# Antibody mutations against a Paracoccus Lrp/AsnC regulator

The target was an Lrp/AsnC family transcriptional regulator from Paracoccus.

Target sequence: MRPVFVQFRCTPGKTYEVADAIYDREVVSELYSTSGEYDLLAKVYVPEDQDVGHYLSERLFDIPDISRTLTTMTFRAF

Starting Fv (heavy chain H:, light chain L:, each numbered sequentially): VH: EVKLLESGPGLVQPSQTLSLTCTVSGFSLTSLGVSWVRQPPGKGLEWIAAINYDGDKDYNSALKSRLSINRDTSKSQVFLKMNSLQTEDTAIYFCTRDDFGGSPNYWGPGTMVTVSS VL: DIQMTQSPPSLSASLGDKVTITCQASQDIDNHLAWYQQKPGKAPRQLIRYASRFRLGTPSRFSGSGSGRDFSFSISNVASEDIASYYCLQSWSGRTFGAGTKLEIK

Predicted complex (target, then binder):
């Protein structure tokens, strides 16, 4: 399992509704509200043998009121 | 996987104090709140109390004088106490994980509490 | 305290019918209204929250609408597995369940 970070930009006023939907998918280890261009930041552990883009898309990206995502891959923990 | 499990005494006598424990897994008590909901046999659902992610407590106003909700976040446990039990308190007691809007979205299987002499 | 008036208390429907259940709040609760299904002997299951937002796994023949004080829940194309009691819940201030609606199939 490797950590991947996903930022979500939500439809205005819908951040809590999106956060609830993300939590219900039971795939995030941590979820934060954030300031700036994005509204939410998730830490997701992805199995090493899986395509990260497909894994996230199947489980998270069909949630209504997500307007934009940014996925940050990780390589080495220090 | 989110799971909640109630445990309690089953049979209790009138005037005694009910003590229930909800053990949770798959989420942190510091992230989302937990409610207790009861259902008398053949009747509807009645919300009893909640403890929120920050430890703030909320009680059903009709029952508030008899209720106490507490938690131990390190053990992932929520506790409900209800004093001065009467036969009308006989019900299935559920604990629930509440969503960010305060609505139960995961439920334990419930535990039956019978108040009888 | 917020009161929730749920109607009707019971319904009898034929397979394939559309049924509608209503809840009225005693004050404005914005969209803080959820709908639950409870099959006999089971814990309730949340179907809809925020008045109209589907919980993961809710069949599309269920729907919810409304805001403020007046809310509706509908089942289109009623099926035998829909035999259950249905409850609304407000979560604006405290929590209050509606009295419930028993759905039977004839």
């Amino acid at each position: 399992m490797r950590p991947v970070f996903v930022q979500f930009r939500c439809t205005p006023g819908k951040t809590y509704e999106v956060a609830d939907a993300i939590y219900d998918r039971e795939v995030v280890s941590e979820l934060y509200s954030t300031s700036g261009e994005y509204d939410l930041l998730a830490k997701v552990y992805v199995p090493e043998d899986q395509d990260v883009g497909h894994y996230l898309s199947e489980r998270l990206f069909d949630i209504p009121d997500i307007s934009r995502t940014l996925t940050t891959m990780t390589f080495r923990a220090f | 996987e989110v799971k909640l499990l109630e445990s309690g005494p089953g049979l209790v006598q009138p005037s005694q104090t009910l003590s229930l424990t909800c053990t949770v897994s798959g989420f942190s008590l510091t992230s989302l709140g937990v409610s207790w909901v009861r259902q008398p046999p053949g009747k509807g659902l009645e919300w009893i109390a909640a403890i929120n992610y920050d430890g703030d407590k909320d009680y059903n106003s009709a029952l508030k004088s008899r209720l106490s909700i507490n938690r131990d976040t390190s053990k992932s446990q929520v506790f409900l106490k209800m004093n001065s039990l009467q036969t009308e308190d006989t019900a299935i007691y559920f604990c629930t994980r509440d969503d960010f809007g305060g609505s139960p979205n995961y439920w334990g299987p419930g535990t039956m509490v019978t108040v009888s002499s | 305290d917020i009161q929730m008036t749920q109607s009707p208390p019971s319904l009898s429907a034929s397979l394939g019918d559309k049924v509608t259940i209503t809840c009225q709040a005693s004050q404005d609760i914005d969209n803080h209204l959820a709908w639950y299904q409870q099959k006999p002997g089971k814990a309730p299951r949340q179907l809809i929250r925020y008045a109209s937002r589907f919980r993961l796994g809710t069949p599309s023949r269920f729907s919810g609408s409304g805001s403020g004080r007046d809310f509706s829940f509908s089942i289109s194309n009623v099926a035998s597995e829909d035999i259950a009691s249905y409850y609304c819940l407000q979560s604006w201030s405290g929590r209050t369940f509606g009295a419930g609606t028993k759905l039977e199939i004839k």

All structures and binding effects were computed, not measured.

## The light chain at the acidic helix

The first mutant combined L:arginine 49 to tyrosine with L:tyrosine 50 to glutamate. L:Arg49, in the framework, had packed against target Asp20 and formed a salt bridge with Asp24 (target residues carry no prefix). L:Tyr50, in CDR-L2, had rested on Glu17 and hydrogen-bonded to Asp20. Should both be adopted, the model predicted, the target would be held far more weakly. No reliable pose emerged, plausibly because the binder lost a positive charge and gained a negative one opposite an acidic helix.

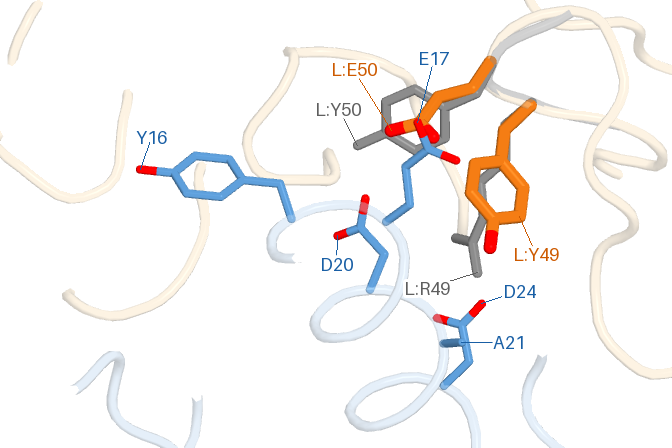
L:Arg49 to tyrosine and L:Tyr50 to glutamate near Glu17, Asp20 and Asp24, with old side chains gray, new ones orange and target residues blue. Here and below, any dashes link polar atoms that lie close in one sampled model; the discussion ignores those that don't recur across predictions.

L:arginine 49 to tryptophan changed only the residue bridging to Asp24. With the starting design as the baseline, it lowered predicted affinity. The indole lay against Asp20, Ala21 and Asp24, but that packing apparently could not replace the charge pair.

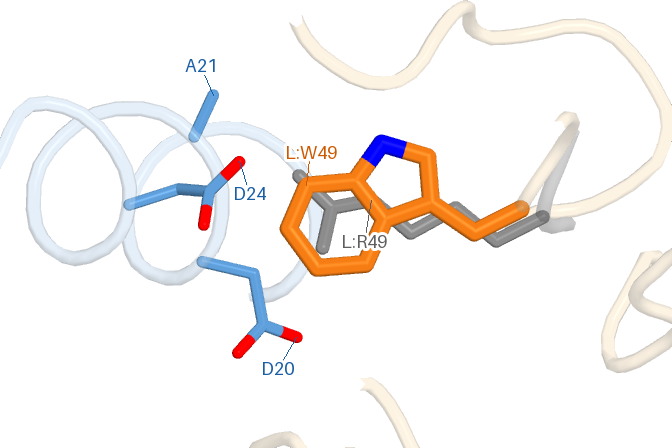
L:Arg49 to tryptophan beside Asp20, Ala21 and Asp24.

L:tyrosine 50 to histidine put a smaller ring against Glu17 and Asp20. The binder was now expected to bind less readily. Histidine kept both the packing and the hydrogen bond, so its own contacts did not explain the drop, though nearby L:Arg53 slipped off Pro64.

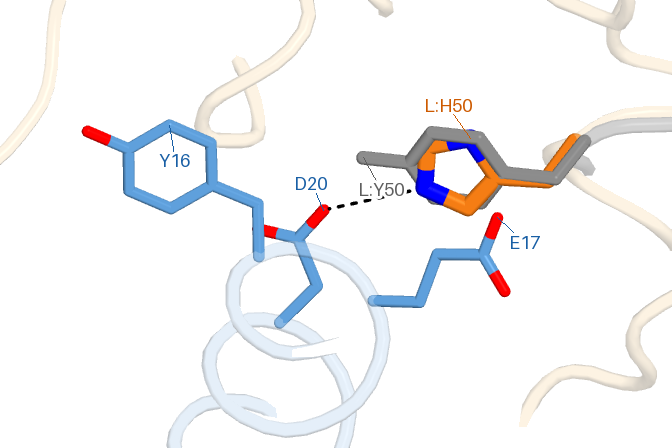
L:Tyr50 to histidine beside Tyr16, Glu17 and Asp20.

## The heavy-chain loops around Tyr23

H:serine 31 to asparagine and H:leucine 32 to tyrosine altered CDR-H1 residues that had only grazed Tyr23. The pair was predicted to loosen the hold on the target greatly. The model could not place the mutant with confidence, and such faint original contacts offered little explanation.

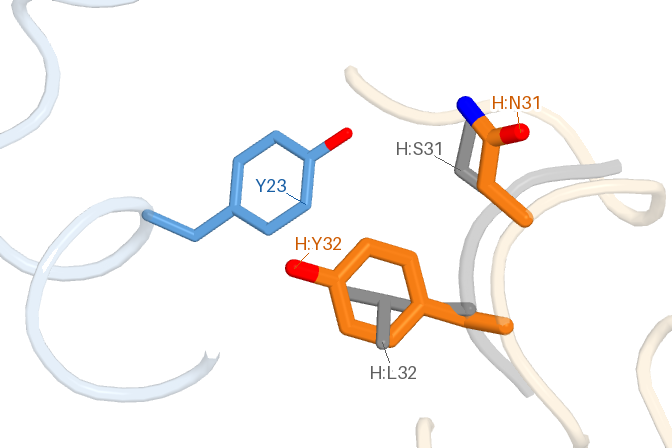
H:Ser31 to asparagine and H:Leu32 to tyrosine near Tyr23.

H:phenylalanine 100 to glutamine came with L:tyrosine 50 to leucine. H:Phe100, in CDR-H3, had covered Ala19, Asp20 and Tyr23 and made a backbone hydrogen bond to Asp20, which L:Tyr50 also bonded. Computed affinity fell far below baseline, with no dependable pose. Losing hydrophobic cover, the tyrosine hydroxyl or both could have been responsible.

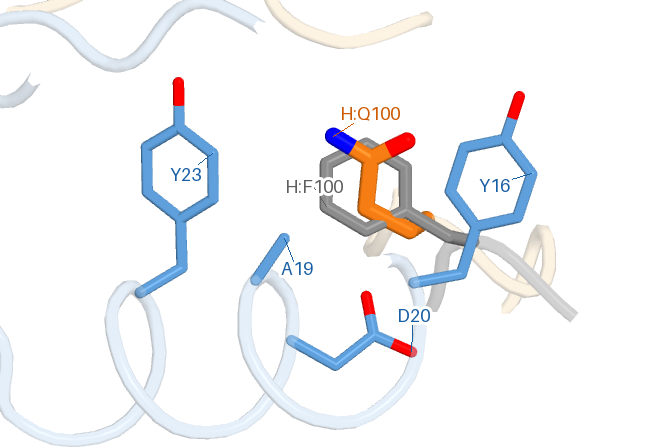
H:Phe100 to glutamine near Tyr16, Ala19, Asp20 and Tyr23.

Another mutant joined H:leucine 32 to asparagine, at the edge of Tyr23, with H:aspartate 99 to histidine. H:Asp99 had pressed against Asp20 despite their like charges. This binder was predicted to bind far less readily, and its pose was uncertain. Any relief of repulsion was seemingly outweighed, though neither mutation could be blamed alone.

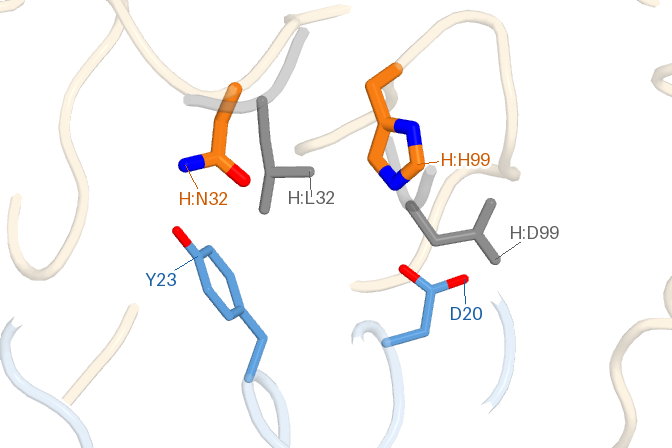
H:Leu32 to asparagine and H:Asp99 to histidine near Tyr23 and Asp20.

H:serine 31 to arginine lengthened a side chain that had only brushed Tyr23. With it, the model held the target more tightly, and this mutant replaced the start as the best design so far. The arginine packed on and hydrogen-bonded to Tyr32, on a target strand. Its reach probably opened up a surface that serine was too short to use.

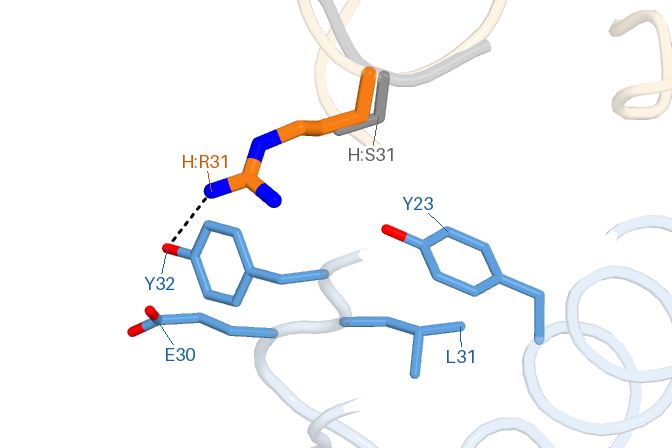
H:Ser31 to arginine with Tyr23, Glu30, Leu31 and Tyr32.

## CDR-L2 and the target's carboxylates

L:arginine 55 to tyrosine replaced a residue that had packed on Asp24 and formed a salt bridge with it. Against the best design so far, it lowered predicted affinity. The tyrosine hardly reached Asp24, and H:Arg31 also lost its grip on Tyr32. As at L:49, an aromatic ring seemed a poor substitute for a positive charge.

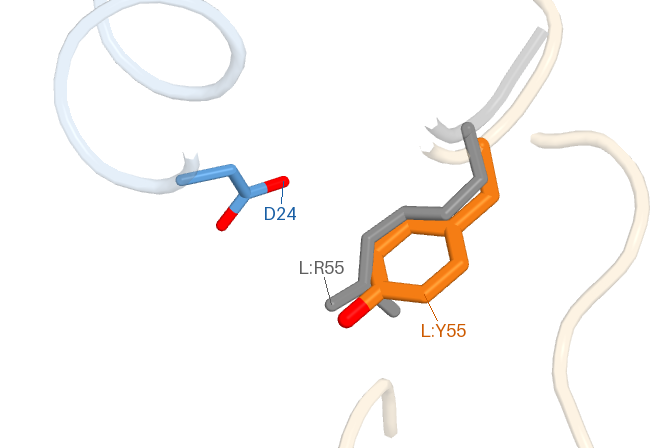
L:Arg55 to tyrosine beside Asp24.

L:arginine 53 to phenylalanine was paired with L:arginine 55 to glycine, again at the Asp24 bridge. L:Arg53 had formed salt bridges with Glu17 and Asp65, packed on Glu17 and Pro64, and hydrogen-bonded to the Pro64 backbone. The mutant was expected to bind much less readily. Phenylalanine kept only the Glu17 packing, glycine made no lasting contact, and L:Leu56 left Arg25. The lost charge pairs were the likeliest cause.

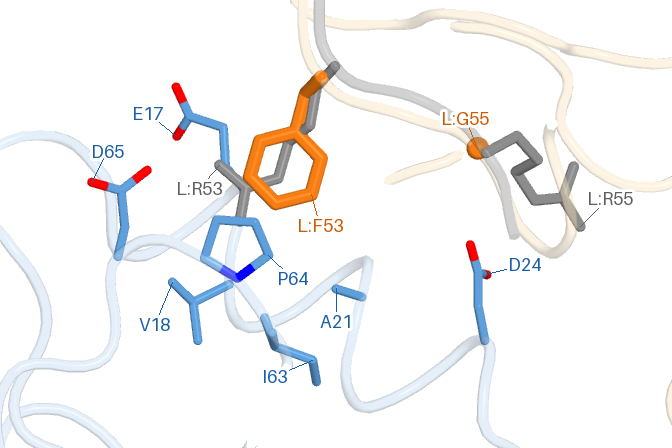
L:Arg53 to phenylalanine and L:Arg55 to glycine near Glu17, Asp24, Pro64 and Asp65.

L:tyrosine 50 to arginine put a positive charge where the ring had lain on Glu17 and Asp20 and bonded to the latter. Were it adopted, the predicted hold would be far weaker. No trustworthy pose was found. Even beside acidic residues, tyrosine's shape appeared to matter more here than complementary charge.

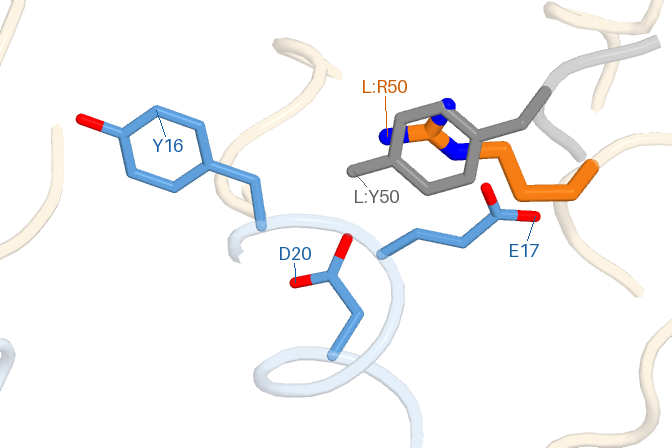
L:Tyr50 to arginine near Tyr16, Glu17 and Asp20.

## CDR-H3 and the surrounding light-chain loops

H:phenylalanine 100 to leucine shrank a residue then touching Tyr16, Ala19, Asp20 and Tyr23. It raised computed affinity above baseline and was carried forward. Leucine retained the packing on Ala19 and Asp20 and the backbone hydrogen bond, while H:Val2 settled against Glu26. A smaller hydrophobic group may have seated better on the helix, although the contacts alone did not establish why.

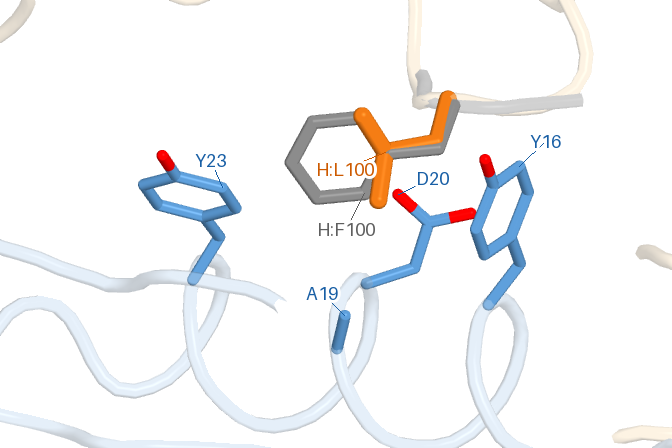
H:Phe100 to leucine with Tyr16, Ala19, Asp20 and Tyr23.

L:phenylalanine 54 to arginine changed a CDR-L2 residue with no persistent target contact. The binder was predicted to bind about as before, and the mutation was not kept. The arginine also stayed clear of the target, suggesting that this charge was too remote to help.

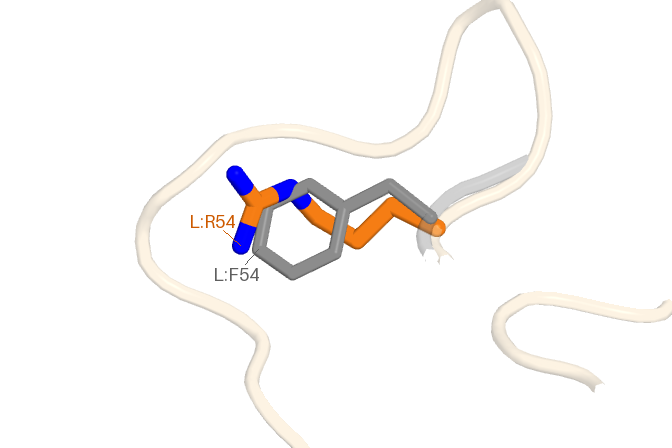
L:Phe54 to arginine, with no target residue close enough to draw.

H:aspartate 99 to threonine, against the like-charged Asp20, came with L:histidine 32 to arginine, at a CDR-L1 site without steady target contact. Together they tightened the predicted hold, and both entered the best design so far. Threonine still packed on Asp20, H:Tyr106 gained packing on Glu26, and L:Arg32 made no stable contact. Reduced repulsion was a plausible reason, but neither mutation was tested alone, and the earlier histidine mutant showed that removing this charge did not guarantee a gain.

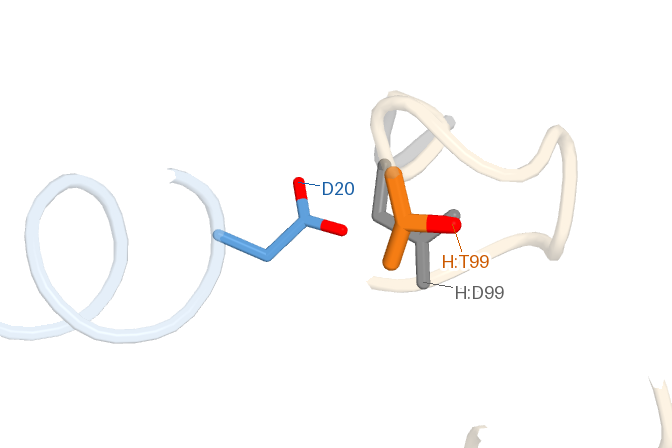
H:Asp99 to threonine beside Asp20.

H:leucine 100 to aspartate replaced a side chain by then nestled against Tyr16, Ala19 and Asp20. Predicted affinity dropped far below that of the best design so far, with no credible pose. A carboxylate here probably both sacrificed hydrophobic packing and repelled Asp20.

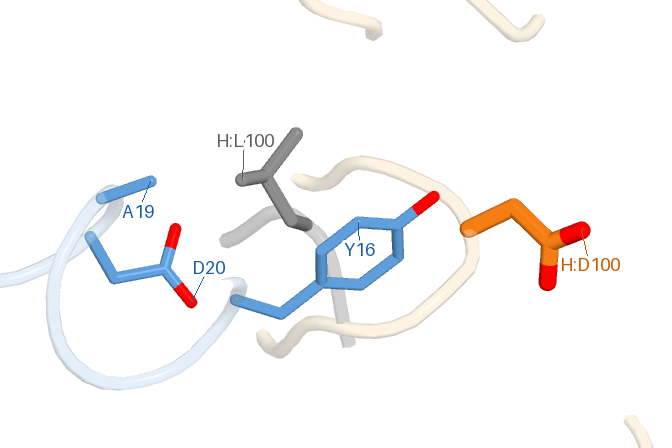
H:Leu100 to aspartate near Tyr16, Ala19 and Asp20.

## Along the helix from Tyr16 to Arg25

L:tyrosine 50 to valine removed the ring on Glu17 and the hydroxyl bonded to Asp20. The modelled binder bound far less readily. It adopted a different pose, with valine against Glu26. Like the other replacements, this suggested that tyrosine's length, ring and hydroxyl together helped position the binder.

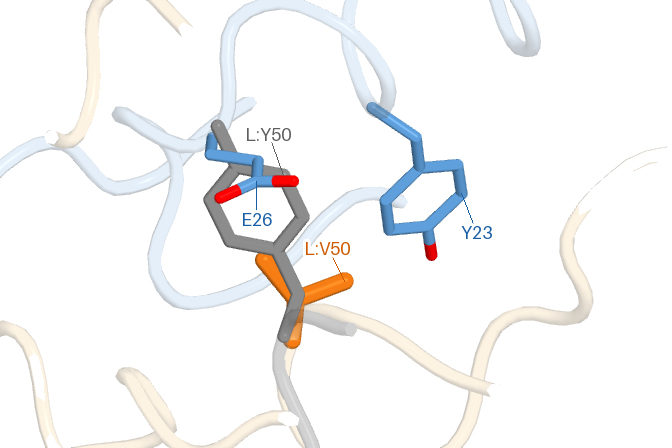
L:Tyr50 to valine, with Tyr23 and Glu26.

H:arginine 97 to glutamate reversed the charge of a CDR-H3 residue salt-bridged to Asp24. Should it be adopted, the target was expected to be held much more weakly. Glutamate found no steady partner and the pose shifted, costing H:Val2 and H:Tyr106 contacts with Glu26, and L:Arg53 its hydrogen bond to Pro64. Turning attraction into repulsion likely disturbed the wider interface.

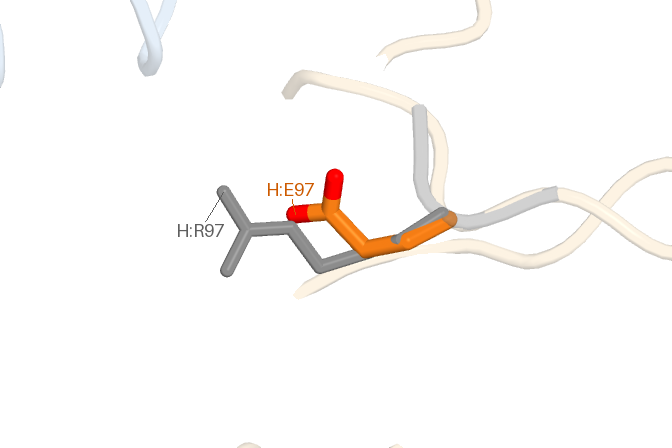
H:Arg97 to glutamate, with no target residue near enough to show.

H:glycine 101 to tyrosine, at a site just skimming Asp20, accompanied L:tyrosine 50 to histidine, at the Glu17 and Asp20 contact. The pair cut computed affinity sharply and left the pose unresolved. Histidine alone had done less harm in an earlier design, so the new tyrosine may have crowded CDR-H3 or restricted its backbone.

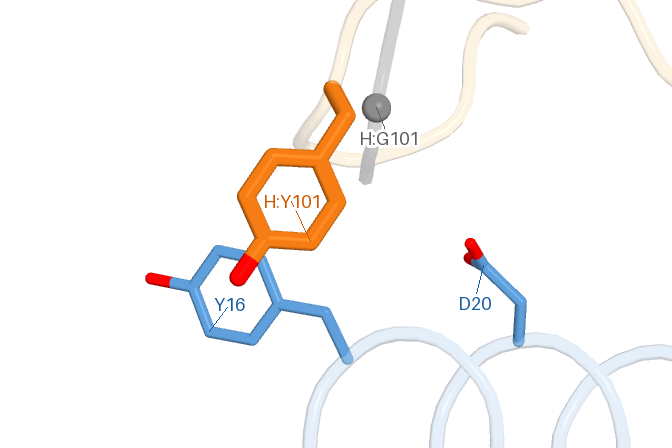
H:Gly101 to tyrosine near Tyr16 and Asp20.

L:leucine 56 to phenylalanine enlarged a residue resting on Arg25. The binder was predicted to bind about as readily as before, and leucine stayed. The ring touched Asp24 as well as Arg25, but extra packing at this edge apparently added little.

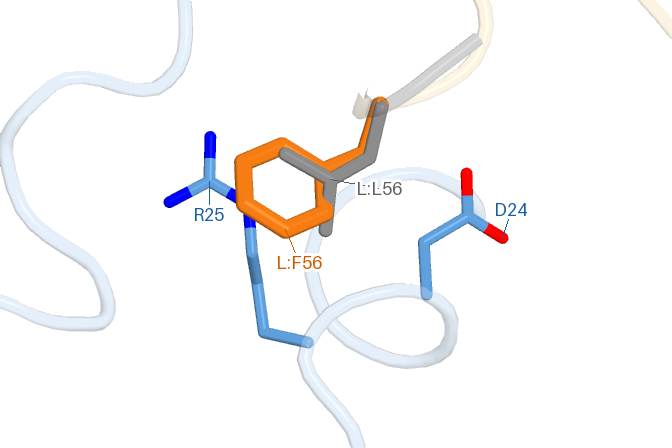
L:Leu56 to phenylalanine beside Asp24 and Arg25.

## What the target wants from a binder

The best design overall carried H:serine 31 to arginine, H:aspartate 99 to threonine, H:phenylalanine 100 to leucine and L:histidine 32 to arginine. It was predicted to bind far better than the start, with a confidently modelled interface.

Final sequences: VH: EVKLLESGPGLVQPSQTLSLTCTVSGFSLTRLGVSWVRQPPGKGLEWIAAINYDGDKDYNSALKSRLSINRDTSKSQVFLKMNSLQTEDTAIYFCTRDTLGGSPNYWGPGTMVTVSS VL: DIQMTQSPPSLSASLGDKVTITCQASQDIDNRLAWYQQKPGKAPRQLIRYASRFRLGTPSRFSGSGSGRDFSFSISNVASEDIASYYCLQSWSGRTFGAGTKLEIK

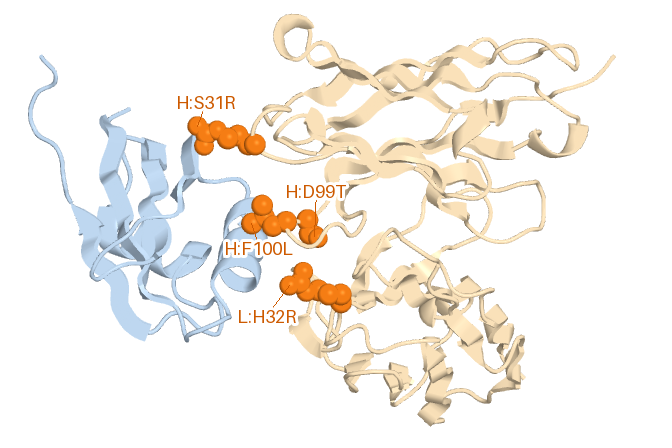
The final complex, with the target pale blue, the binder pale orange and the side chains that differ from the start as orange spheres.

The predictions favored arginines placed directly on the target's carboxylates: H:Arg97, L:Arg49 and L:Arg55 around Asp24, and L:Arg53 between Glu17 and Asp65. They also favored tyrosine at L:50 for Glu17 and Asp20, a compact hydrophobic residue at H:100 over Tyr16, Ala19 and Asp20, and a long hydrogen-bonding side chain at H:31 to reach Tyr32 and the Leu31 backbone. Neutral threonine at H:99 was supported only alongside L:Arg32. H:Asn105 and H:Tyr106 bonded to Asp24, and H:Val2 and H:Tyr106 held Glu26, but none of these was varied.

The predictions argued against putting negative charge opposite the acidic helix, trading salt bridges for aromatic bulk, and every tested replacement of L:Tyr50. Added positive charge was no general remedy: arginine made little predicted difference at L:54 and was strongly disfavored at L:50, so its value seemed to depend on fitting the site and reaching a partner.